# Designing an antibody Fv against an SHSP domain-containing protein

The target, an SHSP domain-containing protein from Acidobacteriota: MEQKKGTPASEAAASVERVTEPKATIKIEGQEFELDAALAQEDKTLKVVLQPHFASVENANITREVKEGKLTVTIVKRAQHKGAR

The starting Fv, with VH and VL each numbered sequentially: VH: QVQLVQSGAEVKKPGASVKVSCRASGYIFIGFYMSWVRQAPGQGLEWMGWIYFDDGETDYSQKLQGRVTMTTDTSTNTVYMELRTLQSDDTAVYYCARSYAIYLGSSRILNLDVWGQGTTVTVSS VL: DVVMTQSPLSLPVTLGQPASISCRSSQSLLHSNGNNYLNWFQQGPGQSPRRLIYKASNRYSGVPDRFSGSGSGTDFTLKISRVEAEDVGVYYCMQNLQEPLTFGGGTKVEIK

A model of the two together, with the target as the first chain:
Amino acid sequence: MEQKKGTPASEAAASVERVTEPKATIKIEGQEFELDAALAQEDKTLKVVLQPHFASVENANITREVKEGKLTVTIVKRAQHKGAR
Amino acid sequence: QVQLVQSGAEVKKPGASVKVSCRASGYIFIGFYMSWVRQAPGQGLEWMGWIYFDDGETDYSQKLQGRVTMTTDTSTNTVYMELRTLQSDDTAVYYCARSYAIYLGSSRILNLDVWGQGTTVTVSS
Amino acid sequence: DVVMTQSPLSLPVTLGQPASISCRSSQSLLHSNGNNYLNWFQQGPGQSPRRLIYKASNRYSGVPDRFSGSGSGTDFTLKISRVEAEDVGVYYCMQNLQEPLTFGGGTKVEIK
Repeated sequence: MEQKKGTPASEAAASVERVTEPKATIKIEGQEFELDAALAQEDKTLKVVLQPHFASVENANITREVKEGKLTVTIVKRAQHKGAR
Repeated sequence: QVQLVQSGAEVKKPGASVKVSCRASGYIFIGFYMSWVRQAPGQGLEWMGWIYFDDGETDYSQKLQGRVTMTTDTSTNTVYMELRTLQSDDTAVYYCARSYAIYLGSSRILNLDVWGQGTTVTVSS
Repeated sequence: DVVMTQSPLSLPVTLGQPASISCRSSQSLLHSNGNNYLNWFQQGPGQSPRRLIYKASNRYSGVPDRFSGSGSGTDFTLKISRVEAEDVGVYYCMQNLQEPLTFGGGTKVEIK
């Protein structure tokens, strides 16, 4: 019996966090452009498209954000991070 | 590995139609365009148009508008190109080429990444 | 439509020597973002075309570094620093700044 309003992040996958816009924004190596959203939703396909142009994508941290149906993919080369702490 | 496998060679008479298939092996076309490019004997490459696999939207070169139709079959991961009212100068090798778009505002930059092996279409009386 | 003109039409080269191929477009291929949307493809004998260069000067992964592209606006060049036997074939420039996509007429590189 929990009523919450203003925790859209905790329920984002269920409501307004779906990808509904046809194009996704890609941010990689200081560049920004758009792809068809279908190419950007999974790492496997995204890497197929991007690898010939951005070899760093193979070992990158890839994060996705959906805001009002628009997918944004941010790709940061993993240079030195080690998570073992 | 992605391969585009095209249907076999065709010999046609003037006025006939030809339908060439292009099937992806090892991957699906969702989010990709398929371009078609032809090459007449001893000549260069001519872009014919594209089809967007997801919704079947097409755009054809003005030269071929009215004679070409491209379709998809999502259940078999296959694209078809049909060219009607064939003439002798339609004799060529026909290639499918998987394409993806980079969008820069309203501009669409199509990149051709994987090519099929080609289908020879010969139009002779 | 953007007309693409290549020269020479035929380029016989001795193995190990450089080759240079010119491509000229009827309209500028330079986008306001600073990139030139000019590509190079190679077609070996009996083979499908394969991609070499995008945005005038960028090699695709797996393309040997003896291939280099240069140029801007309407004038572009593909260079092969030292021609090898597998480099024989026809080379095409292509613009993808606007549709229809258009190709140059091709330059046949052959070993003499």

All structures and binding outcomes here are computed predictions, and none comes from a measurement.

## Step 1: VH I102T

Problem: VH I102, in CDR-H3, rests against F33 on a target strand. What happens when it becomes threonine?

Solution: Predicted affinity is much lower, so the starting design remains the baseline. Threonine contacts target F33 and L35, but it probably makes a poor partner for these greasy side chains because it is small and polar.

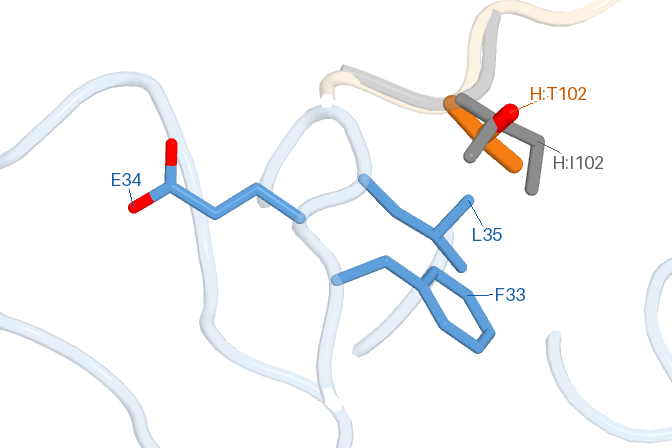
VH I102T beside target F33, E34 and L35, with the old side chain gray, the new one orange and target residues blue. Only one of the repeated predictions is pictured each time, with dashes for its possible hydrogen bonds; only those that persist from model to model count as bonds in the text.

## Step 2: VH Y103D

Problem: VH Y103, in CDR-H3, lies against target K23, E34, L35 and D36, pairs its backbone with E34 and hydrogen-bonds to D36. How does aspartate compare?

Solution: The substitution is dropped, with far lower predicted affinity. Aspartate keeps the backbone bond and forms a salt bridge with target K23, but loses L35 and D36. The missing ring and a negative charge beside E34 likely outweigh that bridge.

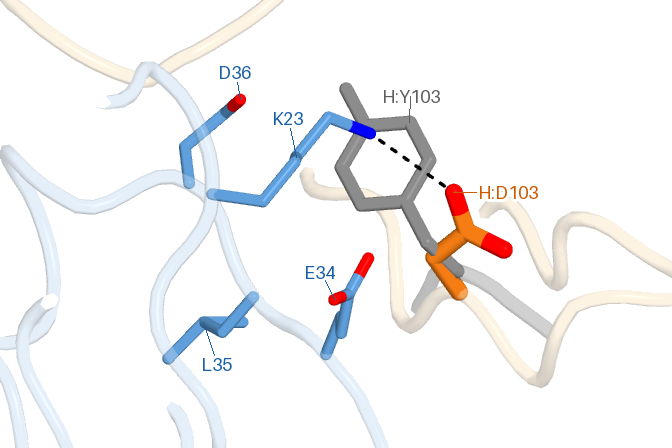
VH Y103D with target K23, E34, L35 and D36.

## Step 3: VH G31Q

Problem: VH G31, in CDR-H1, only grazes target D36, A38 and L39. What does a glutamine side chain do here?

Solution: It gives much lower predicted affinity, and glycine stays. Glutamine settles against target A38 and L39, while VH Y52 loses contact with target D36. The site may be short of room, or the loop may need glycine's flexibility.

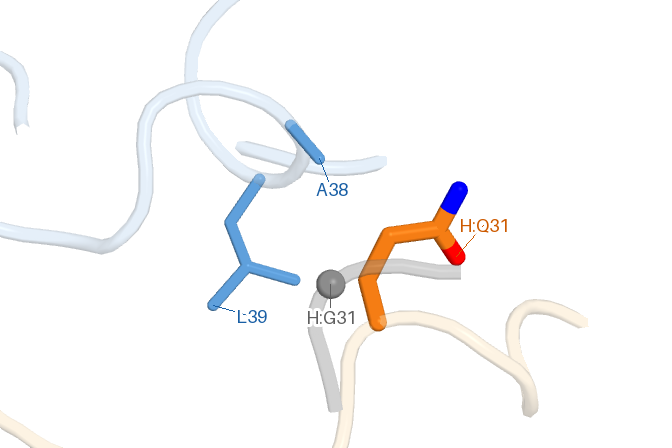
VH G31Q next to target A38 and L39.

## Step 4: VH L104W

Problem: VH L104, in CDR-H3, brushes target F33. How does the larger tryptophan fare?

Solution: Predicted affinity is higher, and VH L104W joins the baseline. Tryptophan lies against target E32 and F33, so fuller coverage of this strand is a possible, though unproven, reason.

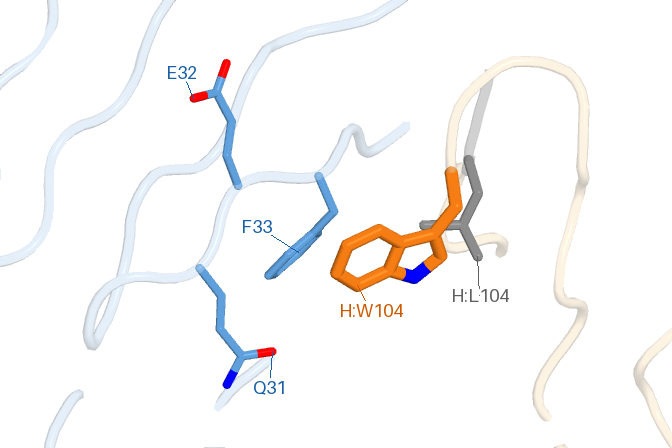
VH L104W alongside target Q31, E32 and F33.

## Step 5: VH Y103M

Problem: VH Y103 covers target K23 and E34 through D36, hydrogen-bonding to E34 and D36. What if flexible, uncharged methionine replaces it?

Solution: Predicted affinity is far lower, and the baseline stands. Methionine retains the packing and backbone bond with target E34 but lets go of K23, L35 and D36. Since no charge is introduced, losing the ring itself appears costly.

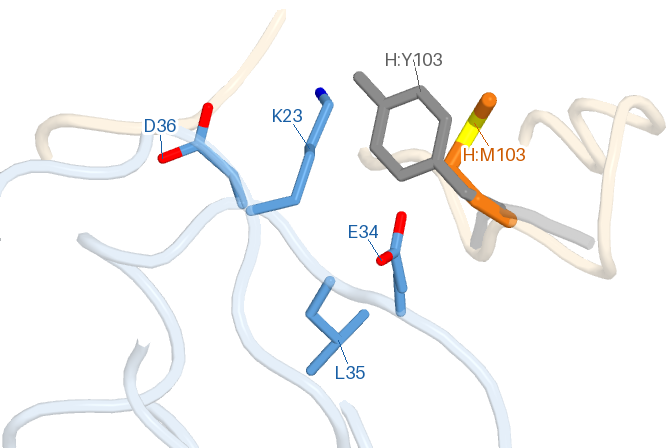
VH Y103M among target K23, E34, L35 and D36.

## Step 6: VL Y60N

Problem: VL Y60, in CDR-L2, leans on the target's helical residues P52 and H53. What follows a switch to asparagine?

Solution: Lower predicted affinity follows, so tyrosine is kept. Asparagine scarcely reaches target P52, and VH Y103 also stops packing against target D36. A short amide probably cannot cover the proline and histidine rings as tyrosine does.

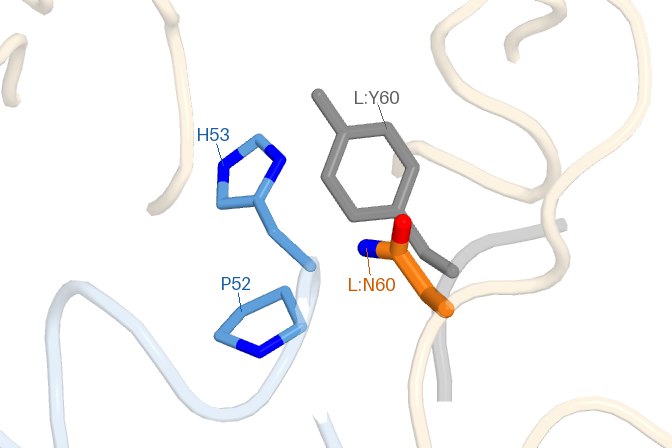
VL Y60N near target P52 and H53.

## Step 7: VH Y100S

Problem: VH Y100, in CDR-H3, sits against target V49 and hydrogen-bonds to H53. How does serine, which also carries a hydroxyl, perform?

Solution: With serine, predicted affinity is much lower, and the baseline holds. Contact with target V49 survives, but the H53 bond goes, and VH Y103 loses its hold on target L35 and D36. VH Y100 may therefore brace the loop as well as reach the target.

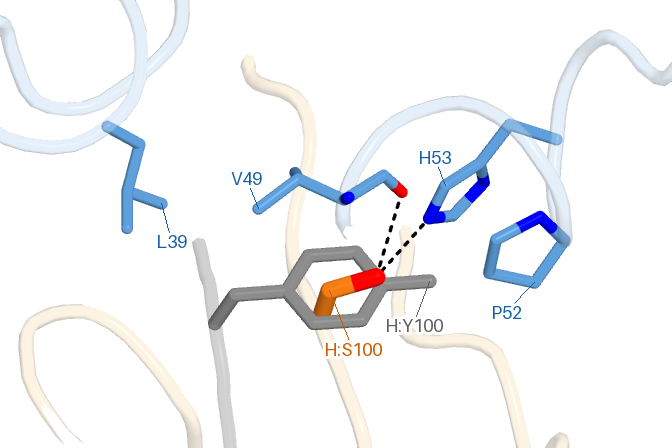
VH Y100S with target L39, V49, P52 and H53.

## Step 8: VH Y103D

Problem: VH Y103 still engages target K23 and E34 through D36. What does aspartate do now that VH W104 is its neighbor?

Solution: Once more predicted affinity is far lower, and tyrosine remains. Aspartate keeps the packing and backbone bond with the like-charged target E34, this time without a salt bridge to K23. The neighboring tryptophan evidently does not compensate.

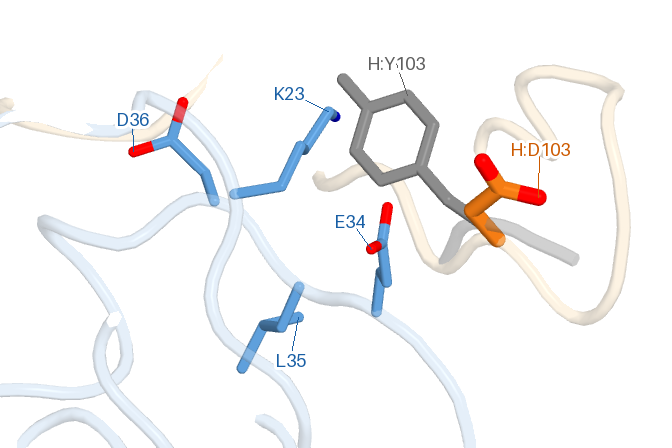
VH Y103D beside target K23, E34, L35 and D36.

## Step 9: VH R98L

Problem: VH R98, at the base of CDR-H3, makes only glancing contact with target V48. What is the effect of leucine?

Solution: Predicted affinity comes out lower, so arginine stays. Leucine has no lasting target contact, although VH V2 gains packing with target V48, and VH D113 and VL K55 gain hydrogen bonds to target H53 and Q31, respectively. These gains do not explain the decline; arginine may help shape the loop.

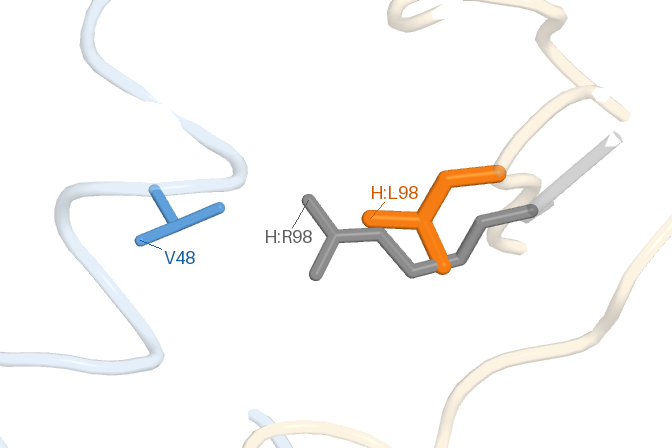
VH R98L near target V48.

## Step 10: VH D54Y

Problem: VH D54, in CDR-H2, just skims target A38. What comes of exchanging its charge for a tyrosine ring?

Solution: Predicted affinity is about the same, and the substitution is not carried forward. Tyrosine finds no consistent partner on the target, suggesting a peripheral position.

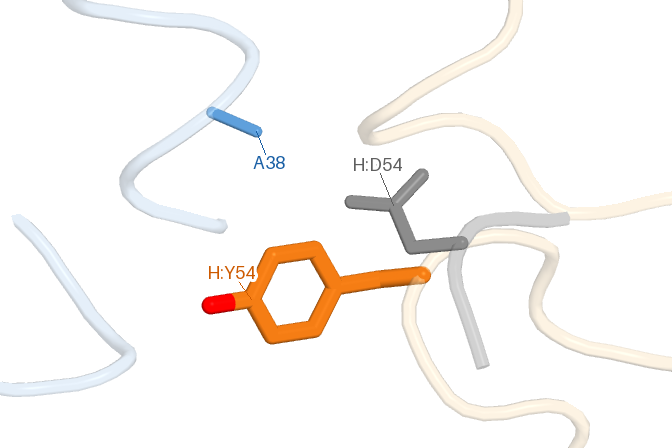
VH D54Y near target A38.

## Step 11: VH W104I

Problem: VH W104 rests on target E32 and F33. Where does isoleucine leave the design?

Solution: There is little change in predicted affinity, and tryptophan stays. Isoleucine only grazes target F33, much as leucine does, yet roughly matches tryptophan. The contacts alone therefore do not explain the gain in step 4.

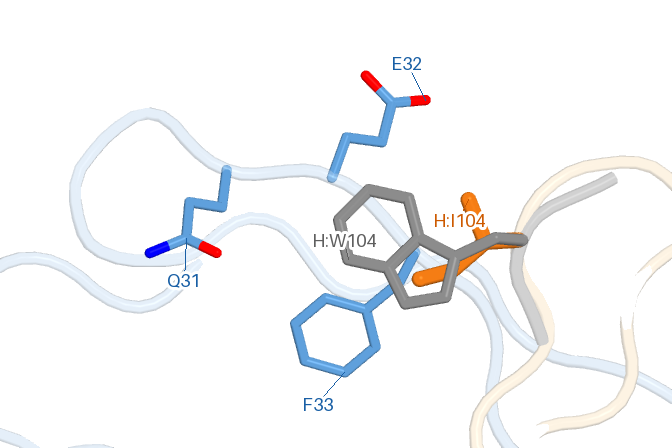
VH W104I alongside target Q31, E32 and F33.

## Step 12: VH I102F

Problem: In the baseline, VH I102 touches target F33 and L35. What happens with phenylalanine?

Solution: The result is higher predicted affinity, making VH I102F+L104W the baseline. The ring keeps target F33 and L35 and extends to helical V49, L50 and H53. It likely fills a hydrophobic space between strand and helix, which also fits the poor showing of small, polar threonine.

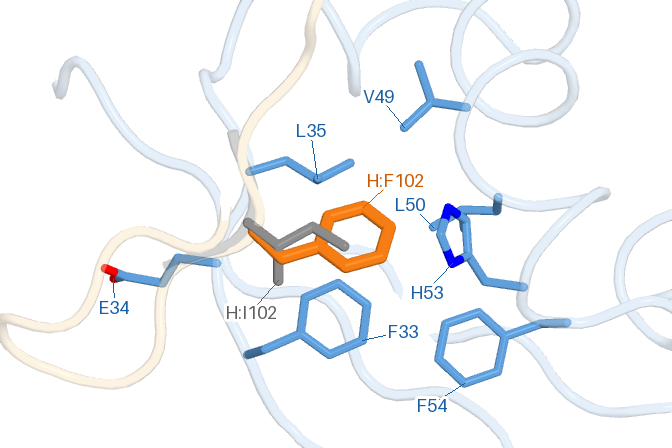
VH I102F among target F33, L35, V49, L50 and H53.

## Step 13: VH Y100I

Problem: VH Y100 lies against target V49 and H53, hydrogen-bonding to the latter. How does nonpolar isoleucine compare?

Solution: Predicted affinity is lower, so tyrosine is retained. Isoleucine holds target V49 but not H53; meanwhile VH F32 loses target T45, VH F102 loses target L50, and VL Y60 picks up target H53. Together with serine, this suggests that neither a hydroxyl nor hydrophobicity alone replaces tyrosine.

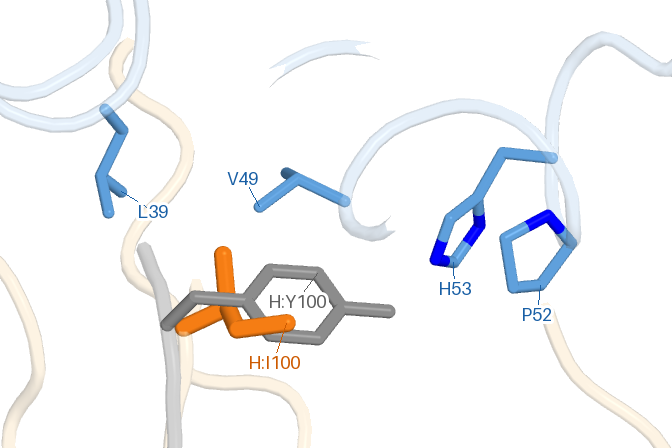
VH Y100I with target L39, V49, P52 and H53.

## Step 14: VH Y33Q

Problem: VH Y33, in CDR-H1, has marginal contact with target D36. What does glutamine change?

Solution: Predicted affinity hardly moves, and the baseline is kept. Glutamine makes no stable target contact, and the hydrogen bond from VH Y103 to target D36 disappears, hinting that this bond contributes little.

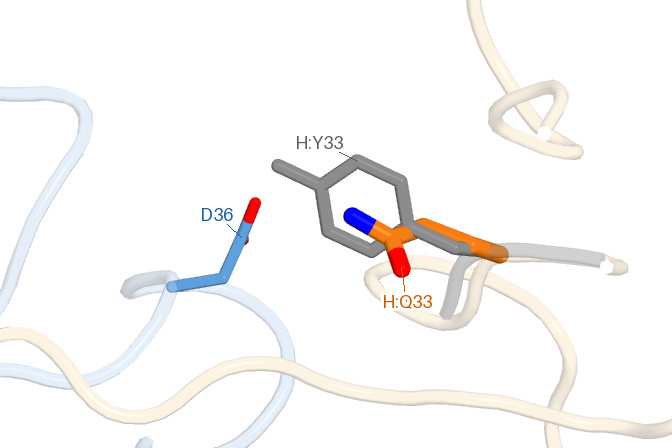
VH Y33Q near target D36.

## Step 15: VH Y103F

Problem: VH Y103 contacts target K23, E34 and L35, with a backbone bond to E34 and a hydrogen bond to D36. What if phenylalanine removes just its hydroxyl?

Solution: Predicted affinity is essentially level, and tyrosine stays. Phenylalanine keeps target K23, E34 and the backbone bond while giving up L35 and D36. Set against aspartate and methionine, this points to the aromatic ring as the feature that matters.

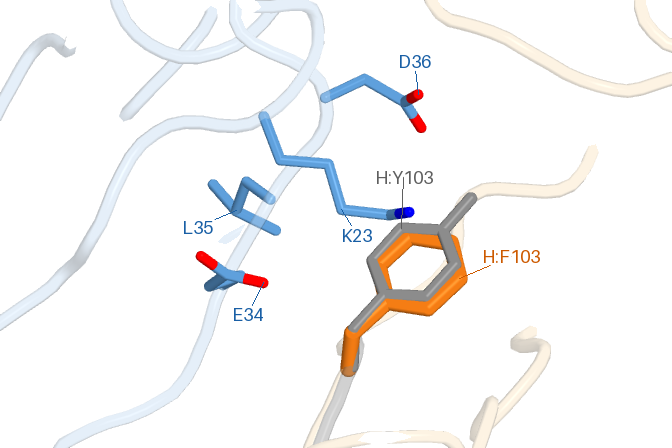
VH Y103F with target K23, E34, L35 and D36.

## Step 16: VH D54T

Problem: VH D54 lies at the limit of contact with target A38. How does small, neutral threonine fare?

Solution: It leaves predicted affinity about where it is and is not adopted. Threonine merely brushes target D36. With aspartate, tyrosine and threonine all comparable, the position seems tolerant.

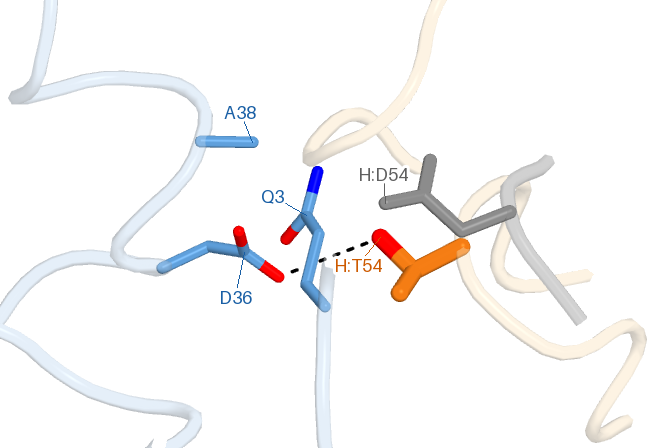
VH D54T near target Q3, D36 and A38.

## Step 17: VH Y52N

Problem: VH Y52, in CDR-H2, sits against target D36. What does asparagine do in its place?

Solution: Predicted affinity is similar, and the baseline is unchanged. Asparagine has no persistent target contact, while VL Y60 gains packing with target H53. Either the D36 contact is worth little or that gain offsets its loss.

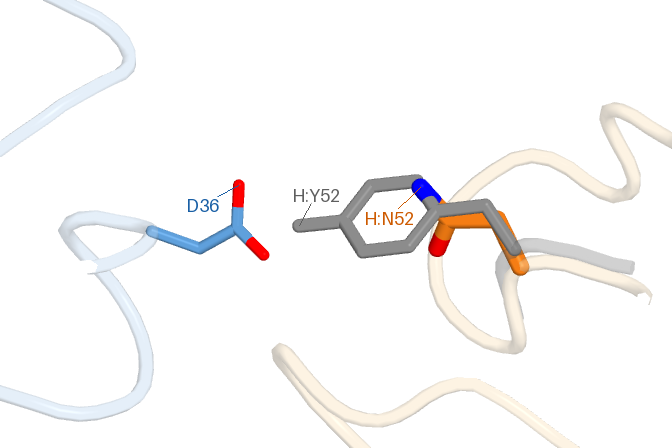
VH Y52N beside target D36.

## The resulting design

The best design is VH I102F+L104W, with a confidently modelled interface and much higher predicted affinity than the start.

Its sequence: VH: QVQLVQSGAEVKKPGASVKVSCRASGYIFIGFYMSWVRQAPGQGLEWMGWIYFDDGETDYSQKLQGRVTMTTDTSTNTVYMELRTLQSDDTAVYYCARSYAFYWGSSRILNLDVWGQGTTVTVSS VL: DVVMTQSPLSLPVTLGQPASISCRSSQSLLHSNGNNYLNWFQQGPGQSPRRLIYKASNRYSGVPDRFSGSGSGTDFTLKISRVEAEDVGVYYCMQNLQEPLTFGGGTKVEIK

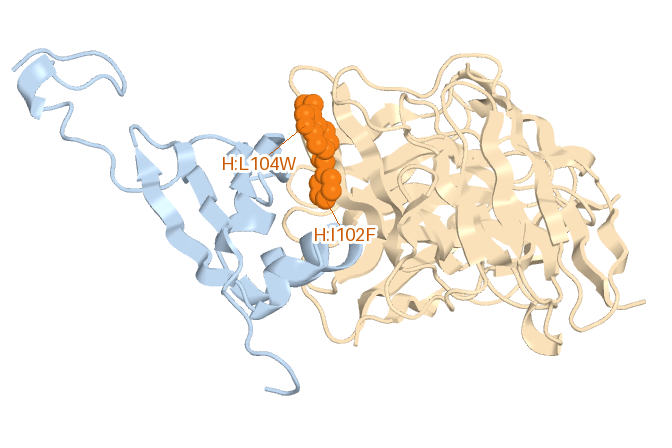
The whole final complex, with the target pale blue, the binder pale orange and the side chains of VH I102F+L104W as orange spheres.

## What this target wants from a binder

The predictions favor an aromatic CDR-H3 spanning the target's E32 to D36 strand and its helical surface around V49 and H53. They prefer tyrosine at VH 100, reaching target V49 and H53, and phenylalanine at VH 102, between strand and helix. VH 103 takes tyrosine or phenylalanine, with the ring against target K23 and E34 and the backbone paired with E34. At VH 104, tryptophan is favored over leucine, though isoleucine does about as well.

Around this core, the predictions favor keeping tyrosine at VL 60 beside target P52, glycine at VH 31 and arginine at VH 98. VH Y27 and F32 and VL R51 and Y54 also contact the target's helical residues in the final model, but their preferences are untested. VH 33, 52 and 54 tolerate the substitutions tried.

The models disfavor small polar side chains at VH 100 and 102, aspartate at VH 103, and loss of the ring at VH 100, VH 103 or VL 60. Added contacts alone are a poor guide: VH G31Q and VH R98L both create them, yet both give lower predicted affinity.